Substitutions in a minibinder against an HTH LysR-type domain protein

The target was an HTH LysR-type domain-containing protein from Bacillota.

Target sequence: MTPQQFRYIVEIAKHNSISQAASALFVTQPSISKAVRELETELGITILDRTNKGVVFTKEGTELLFYAKKLLEQMESIVHHFNKEKTINLTKFSISSQHYGFAIEAVANLMNYFAERKYELTIREGKTTDVIDDVHTSRSILGILSLTDLNKHFFERYFTSKLLTFTPLASLKQQVFLRKEHPLAHHESITLEQLRDFPYLTYQQDDMLLHFAEEALNIDNIGKLVYLKDRGAMNNLLSNTDSYNLGTGCIVNNYMNPNIISIPLEEGNLIQVGLVKRNDVFLPAEVLVYIDFLKLALAKSMPNDMNIK

Starting binder: MTPEEKKELARKIILYAMKNLYRYGIRYYKSKGDEEGLARAKAVEDALIDIGNEKYDLTFEEIFEFLNR

The two are predicted to dock like this:
Amino acid sequence: MTPQQFRYIVEIAKHNSISQAASALFVTQPSISKAVRELETELGITILDRTNKGVVFTKEGTELLFYAKKLLEQMESIVHHFNKEKTINLTKFSISSQHYGFAIEAVANLMNYFAERKYELTIREGKTTDVIDDVHTSRSILGILSLTDLNKHFFERYFTSKLLTFTPLASLKQQVFLRKEHPLAHHESITLEQLRDFPYLTYQQDDMLLHFAEEALNIDNIGKLVYLKDRGAMNNLLSNTDSYNLGTGCIVNNYMNPNIISIPLEEGNLIQVGLVKRNDVFLPAEVLVYIDFLKLALAKSMPNDMNIK
Amino acid sequence: MTPEEKKELARKIILYAMKNLYRYGIRYYKSKGDEEGLARAKAVEDALIDIGNEKYDLTFEEIFEFLNR
Repeated sequence: MTPQQFRYIVEIAKHNSISQAASALFVTQPSISKAVRELETELGITILDRTNKGVVFTKEGTELLFYAKKLLEQMESIVHHFNKEKTINLTKFSISSQHYGFAIEAVANLMNYFAERKYELTIREGKTTDVIDDVHTSRSILGILSLTDLNKHFFERYFTSKLLTFTPLASLKQQVFLRKEHPLAHHESITLEQLRDFPYLTYQQDDMLLHFAEEALNIDNIGKLVYLKDRGAMNNLLSNTDSYNLGTGCIVNNYMNPNIISIPLEEGNLIQVGLVKRNDVFLPAEVLVYIDFLKLALAKSMPNDMNIK
Repeated sequence: MTPEEKKELARKIILYAMKNLYRYGIRYYKSKGDEEGLARAKAVEDALIDIGNEKYDLTFEEIFEFLNR
């Protein structure tokens, strides 16, 4: 039996749902179910009963849950007992992300939450392969990126090859970022044909490149193209020219020029924004707090009625 | 041709096959809702990745970067 198996049953009890526990712990439902069955076999008991109203702990499962909570508390006590005051008081981790204002808002909220603590946080913004490499090599504990319905199969192979897990946080349709004064700003939706003669701004080598065939069919007519590396430069050019960028459409108040809006792209692909982590890493509590802030910032920045998964 | 020259040619063939697969296969079948065509394209994608990875040291990073060019 393992500490992780005890974490699983404690989390299941918290949610009364294996599916919700799996989501909260960033593991698959089959993995959590298998681990619980292995624990049941090892102890010779039944821990969980399935019902039409959800998952219920058996009498033996409830008894085990009591011991599991105490064991996890003792493990935390061991860590506190052997930690030096300086080590205990320092929150230190690194995040890698594609260019998202909501990821930075989440950092700001974390900083306010930890106002009375010492911390050392590193936030890296980069291209898709940099985010994956940072997580794979443990330069960052967590990666934030998006996949499209065109490139999802390729990246599933890529993540598997690196022993990484991708967990979706939200699904949305690709949007057009442009300024309020843009000639197209009054449309309820925009086509690629309408965008043809306006300057296109792109981060080159972002995940947009695997729908490049769609954008190349429409980009075949692009005579005005600007490559950027910096989100600040992107925001400045969007707010001061009749240019456009294609992306999530997430508007992050106070982290973007208020002049920038997003409008649905009619030919837009489905985008999944999500998390990448190593399969062999347990996320510490401070990272889970960051993820909670990330979910809130992402949800707040999405257009009304967008799904959060 | 030297073994190294043969390897570099094979890597290029796989890269261009991947690029054409996305431009003329995966995108096309997705836009038409052709799930059988898309499944065949994904099987071809898997075969190209497997051969590239296993025989020619072609990485996911190299494939992704080439598709961006």

All structures and effects described here were predicted by computation and assessed at the binding interface; none was measured.

1. The first step changed binder aspartate 46 to glutamate. In helix 2, the aspartate had hydrogen-bonded to target His153 and formed a salt bridge with target Arg157. The variant came out far behind in the prediction, so the starting binder remained the parent sequence. It could not be placed reliably on the target; since the charge was conserved, side-chain length probably mattered.

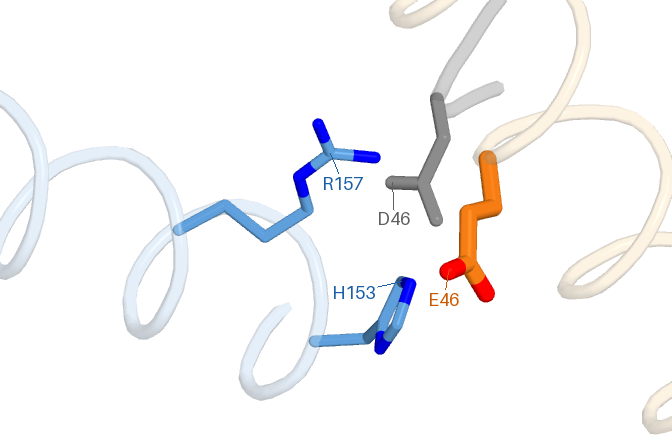
Binder aspartate 46 (gray) to glutamate (orange), with target His153 and Arg157 (blue). Here and below, any dashes link polar atoms that lie close in one sampled model; the text goes by what most predictions agree on, which may be fewer bonds.

2. In helix 1, the substitution of binder lysine 30 to leucine replaced a residue that lay against target Asp149 and Leu150 and paired with the aspartate's charge. This was predicted to strengthen binding and entered the parent sequence. Leucine kept both neighbors without the salt bridge, while binder Arg23 gained one with target Glu215. A nonpolar partner may have suited target Leu150 better.

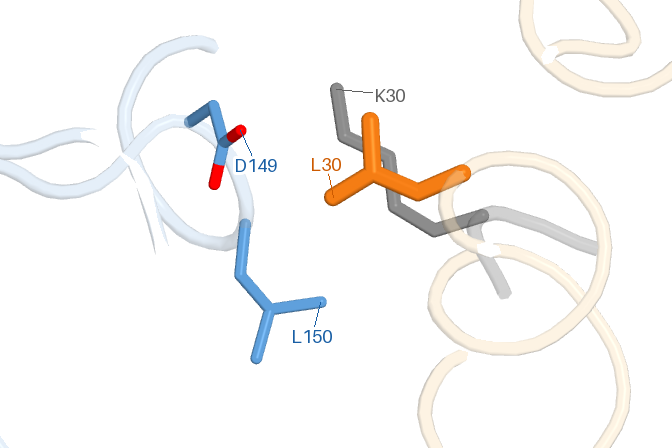
Binder lysine 30 to leucine, with target Asp149 and Leu150.

3. Next came binder leucine 67 to tyrosine, at a helix 3 position that had only grazed target His211. The variant was predicted to bind more weakly and was dropped. Tyrosine reached target Met208, but binder Met18 lost target Phe154, suggesting that accommodating the ring disturbed packing elsewhere.

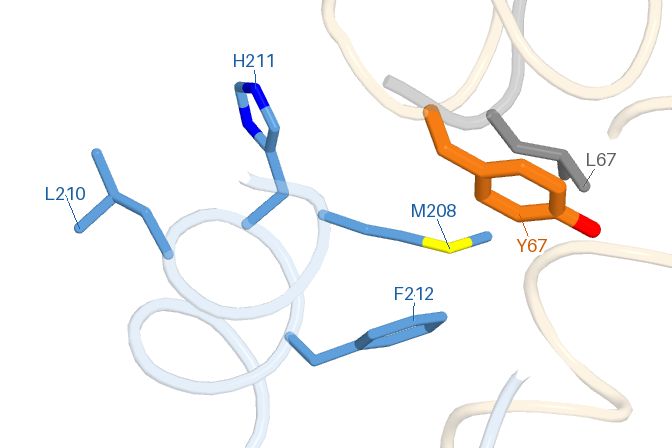
Binder leucine 67 to tyrosine, with target Met208, His211 and Phe212.

4. This step paired binder arginine 27 to valine with lysine 42 to glutamate. The arginine had touched target Ala216 and held target Glu215 through a salt bridge and a backbone hydrogen bond; the lysine had rested on target His153. The pair came out ahead in the prediction, and both were kept. Binder Val27 settled against target Phe212, while binder Glu42 stayed on the histidine. The new hydrophobic contact was a plausible cause, although neither substitution was tried alone.

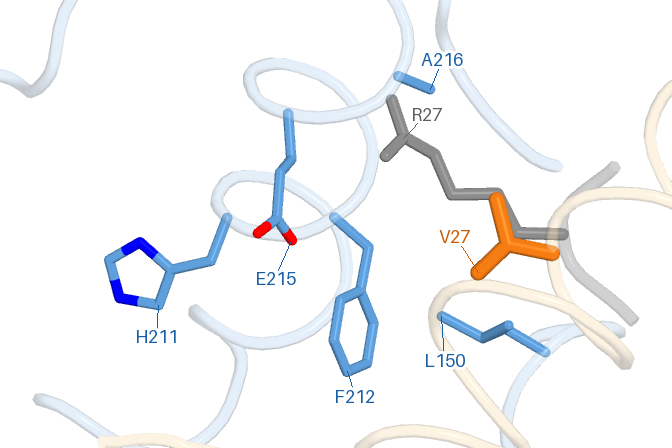
Binder arginine 27 to valine, with target Leu150, Phe212 and Glu215.

5. Changing binder asparagine 68 to serine shortened a side chain that hydrogen-bonded to the target backbone at Asp207 and Met208. Predicted binding was about the same, and the parent sequence stood. Serine only brushed those residues, so the hydrogen bonds apparently offered little net benefit in this background.

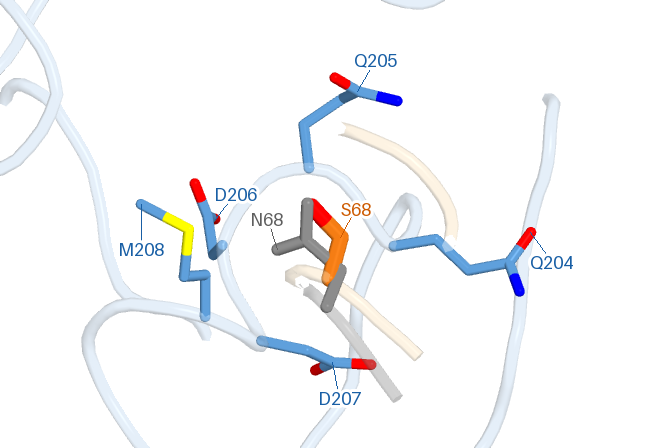
Binder asparagine 68 to serine, with target Asp206, Asp207 and Met208.

6. The substitution of binder phenylalanine 60 to proline replaced a helix 3 ring nestled among target Phe154, Arg157, Tyr158 and Ser161. It was predicted to diminish binding greatly and was discarded. No dependable bound arrangement emerged. Loss of the ring was a likely cause, perhaps compounded by proline's constraint on the backbone.

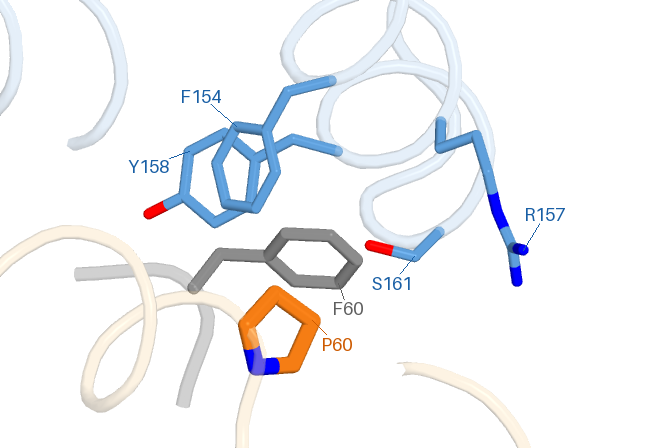
Binder phenylalanine 60 to proline, with target Phe154, Arg157, Tyr158 and Ser161.

7. At the same site, binder phenylalanine 60 to valine offered those target residues a smaller hydrophobic group. The variant fell far behind the parent sequence in the prediction. Valine touched the same neighbors, although binder Glu61 lost its hydrogen bond to target Tyr158. Reaching the site was seemingly insufficient without a broad aromatic surface to fill it.

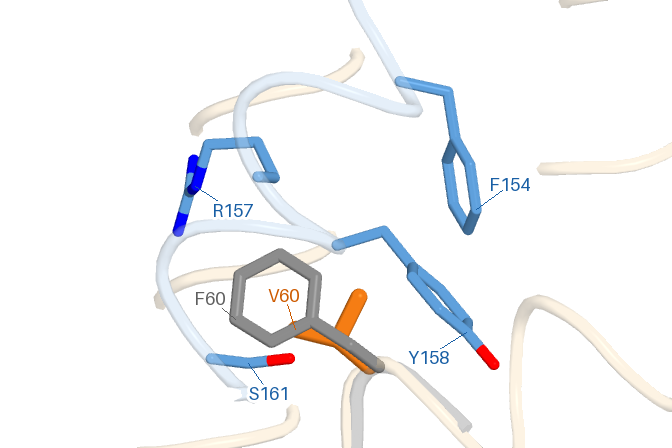
Binder phenylalanine 60 to valine, with the parent overlaid on the new pose beside target Phe154, Arg157 and Tyr158.

8. Binder phenylalanine 60 to lysine exchanged the ring beside target Phe154 and Tyr158 for a flexible, charged chain. This variant was predicted to bind far more weakly, and phenylalanine stayed. Its placement was uncertain. Repulsion from target Arg157 may have contributed, but the missing ring was common to all three replacements.

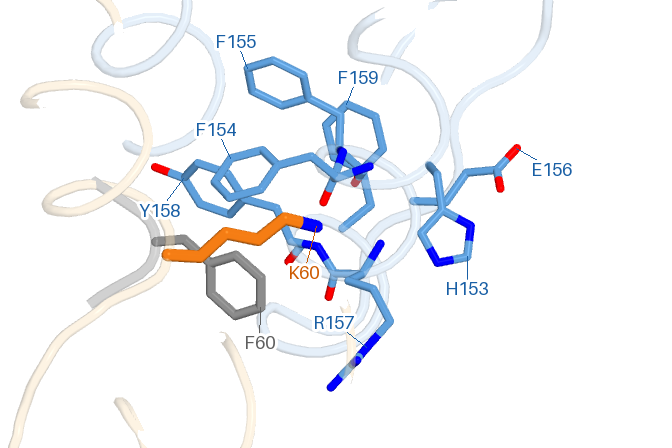
Binder phenylalanine 60 to lysine, overlaid on the parent's pose beside target Phe154, Arg157 and Tyr158.

9. Three binder substitutions came together: alanine 10 to glycine, tyrosine 28 to proline and asparagine 53 to leucine. None of the old residues had touched the target consistently. The set was predicted to boost binding and joined the parent sequence. The new residues made no steady contact either, though binder Asn68 now lay against target Asp206. The contacts did not explain the gain, and glycine and proline usually destabilize helices.

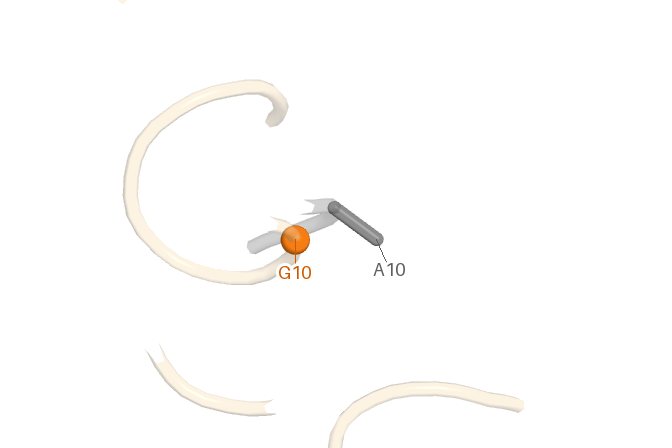
Binder alanine 10 to glycine, with no target residue near enough to show.

10. Binder lysine 19 to isoleucine accompanied asparagine 68 to aspartate. The lysine had leaned on target Phe212, and the asparagine had engaged the target from Asp206 to Met208. Together they were predicted to weaken binding, and neither was kept. Binder Ile19 had no steady partner, and binder Asp68 lost the backbone hydrogen bonds. Because serine had been tolerated there, the added charge near target Asp206 or the lost Phe212 contact seemed likelier causes.

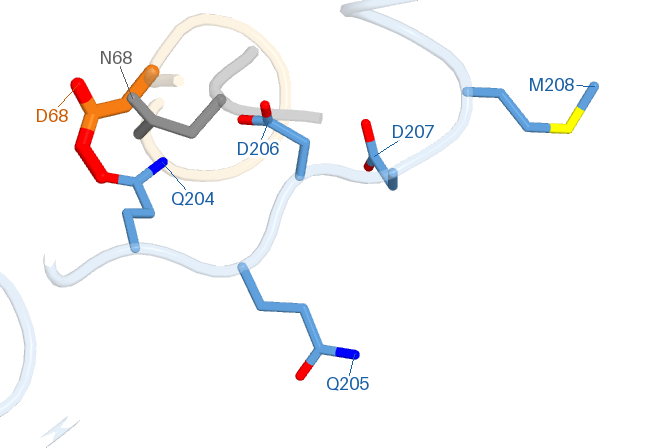
Binder asparagine 68 to aspartate, with target Gln204, Asp206, Asp207 and Met208.

11. This step changed binder lysine 19 to arginine, arginine 23 to lysine and leucine 67 to alanine. The first two had covered target Phe212, the arginine also pairing with target Glu215, while the leucine had met target Met208. In the prediction, the variant came out far behind and was set aside. Binder Lys23 paired with target Glu214 instead, and the other two positions lost steady contact. Preserving charge apparently could not make up for lost packing.

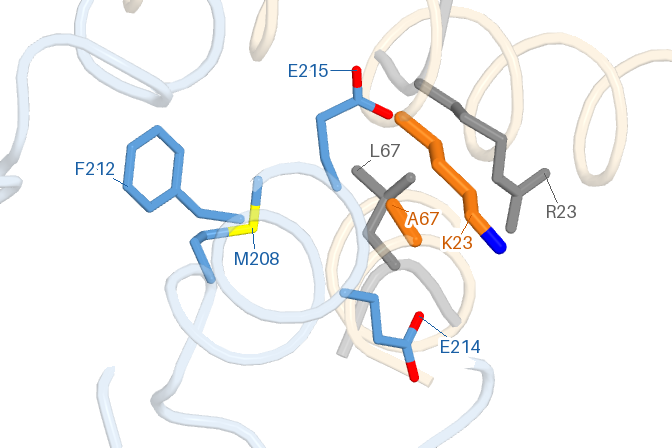
Binder arginine 23 to lysine and leucine 67 to alanine, with target Met208, Phe212, Glu214 and Glu215.

12. Binder glutamate 45 to aspartate, aspartate 50 to glutamate and glutamate 61 to arginine were combined. On the target, the first had skimmed His153 and Phe154, the second had paired with Arg157, and the third had touched Thr129, hydrogen-bonded to Tyr158 and paired with Lys162. The combination was predicted to weaken binding sharply and was rejected. The binder shifted, its Glu50 lost contact, and its Arg61 paired with target Asp130 and Asp133 while approaching the like charge of target Lys127. The new salt bridges probably failed to compensate for the original ones.

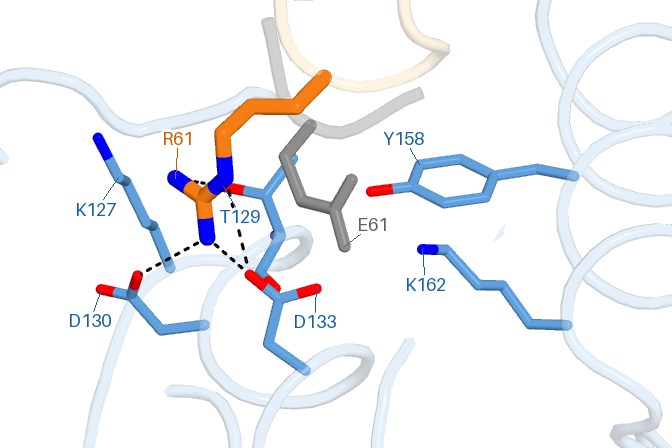
Binder glutamate 61 to arginine, with target Lys127, Asp130, Asp133, Tyr158 and Lys162.

13. Next were binder tyrosine 22 to arginine, aspartate 46 to asparagine and arginine 69 to lysine. The tyrosine had spanned target Leu150, Met208 and Phe212, the aspartate had held target His153 and Arg157, and the terminal arginine had grazed target His211. Predicted to bind much more weakly, the variant was dropped. Binder Arg22 retained only the methionine, Asn46 traded its salt bridge for a hydrogen bond, and Lys69 gained a backbone hydrogen bond to target Asp207. Reduced hydrophobic coverage and the lost charge pair could both have contributed.

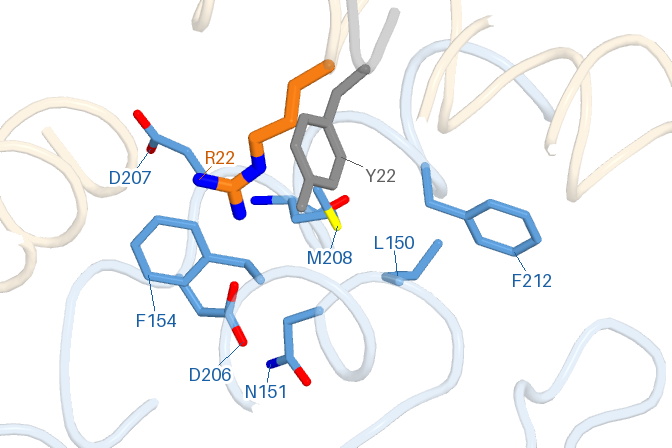
Binder tyrosine 22 to arginine, with target Leu150, Met208 and Phe212.

14. Binder leucine 30 to lysine came with glutamate 42 to tyrosine and isoleucine 49 to phenylalanine. The leucine had touched target Asp149 and Leu150, the glutamate target His153, and the isoleucine target Phe154 and Arg157. The prediction put this variant far behind the parent sequence. All three positions kept their neighbors, but binder Met18 lost target Phe154, and binder Lys19 and Arg23 lost target Phe212. Bulkier rings on helix 2 may have unsettled helix 1.

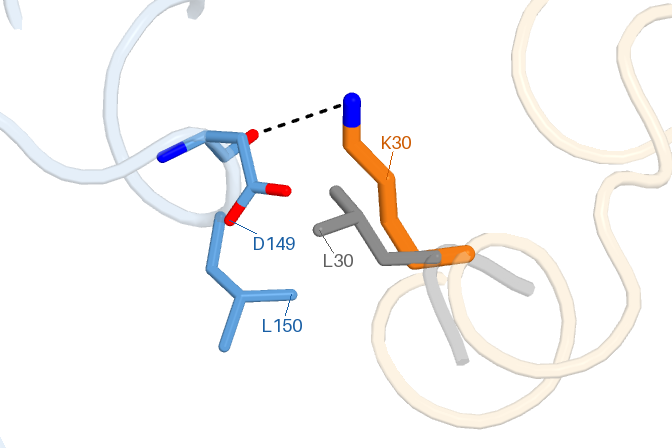
Binder leucine 30 to lysine, with target Asp149 and Leu150.

15. A single substitution, binder glutamate 45 to tyrosine, altered a residue at the fringe of target His153 and Phe154. It was predicted to diminish binding severely and was not retained. Tyrosine reached the phenylalanine, but the same helix 1 contacts vanished as in step 14, suggesting that added bulk here compromised the wider fit.

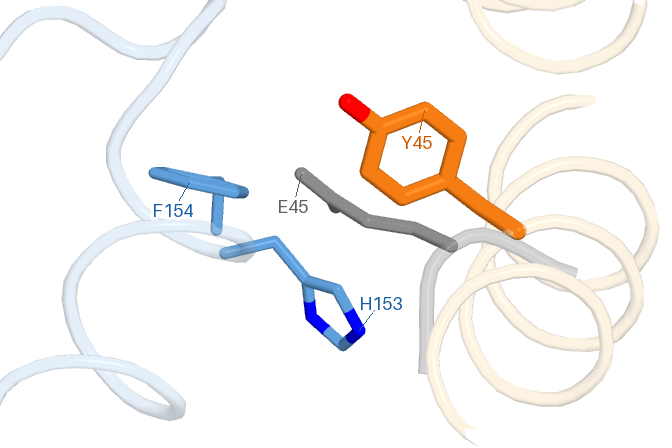
Binder glutamate 45 to tyrosine, with target His153 and Phe154.

16. Binder helix 3 received glutamate 61 to leucine, phenylalanine 64 to isoleucine and leucine 67 to isoleucine. On the target, the glutamate had engaged Thr129, Tyr158 and Lys162, the phenylalanine Phe154, Phe155 and Asp206, and the leucine Met208. Far weaker binding was predicted, leaving the parent sequence unchanged. Binder Leu61 lacked the hydrogen bond and salt bridge, Ile64 still touched both target phenylalanines, and Ile67 moved to target Phe212. Losing the polar bonds, the aromatic ring or both was probably responsible.

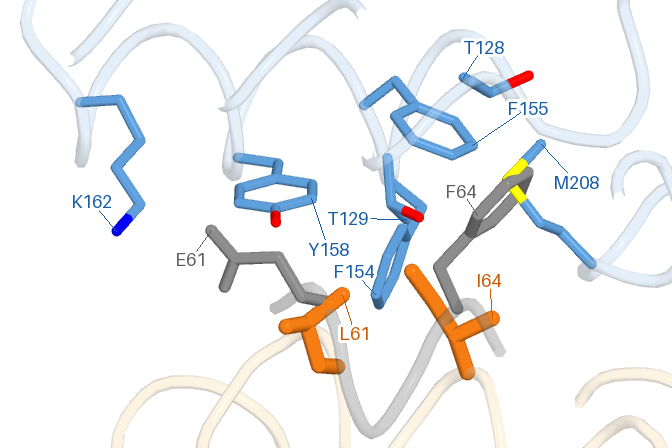
Binder phenylalanine 64 to isoleucine and glutamate 61 to leucine, with target Phe154, Phe155, Tyr158 and Lys162.

17. Binder isoleucine 26 to phenylalanine and leucine 67 to phenylalanine enlarged residues that had, respectively, brushed target Leu150 and rested on target Met208. The pair came out behind in the prediction and was discarded. Binder Phe26 remained peripheral and Phe67 added target Phe212, but binder Met18 and Tyr22 lost target Phe154 and Leu150, respectively. As in step 3, a ring at position 67 may have displaced other packing.

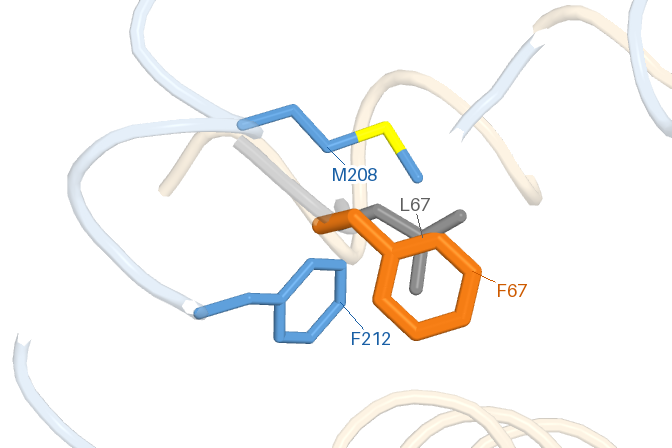
Binder leucine 67 to phenylalanine, with target Met208 and Phe212.

The best design was the parent sequence from step 9, which also carried the substitutions of steps 2 and 4. It came out far ahead of the starting binder in the prediction, with a confidently modelled interface.

Final binder: MTPEEKKELGRKIILYAMKNLYRYGIVPYLSKGDEEGLARAEAVEDALIDIGLEKYDLTFEEIFEFLNR

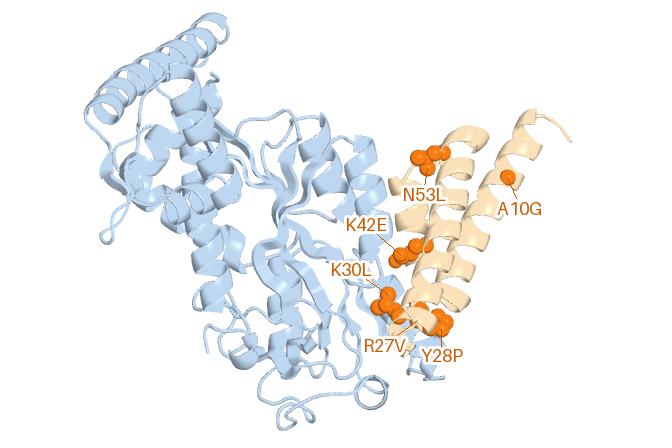
The final complex, with the target pale blue, the binder pale orange and the substituted side chains as orange spheres.

Overall, the predictions favored covering two hydrophobic regions of the target. Around target Phe154, they favored an aromatic ring at binder position 60, accompanied by binder Met18, Ile49, Ile63 and Phe64. Across target Leu150, Met208 and Phe212, they favored binder Tyr22 and aliphatic side chains at 27, 30 and 67, bordered by binder Lys19 and Arg23. Acidic binder residues completed the interface: a short aspartate at 46 and, on less direct evidence, Asp50 facing target Arg157 and Glu61 facing target Lys162. The predictions disfavored replacing binder Phe60, lengthening binder Asp46, and adding rings at binder positions 45 or 67, where new contacts came at the expense of existing ones.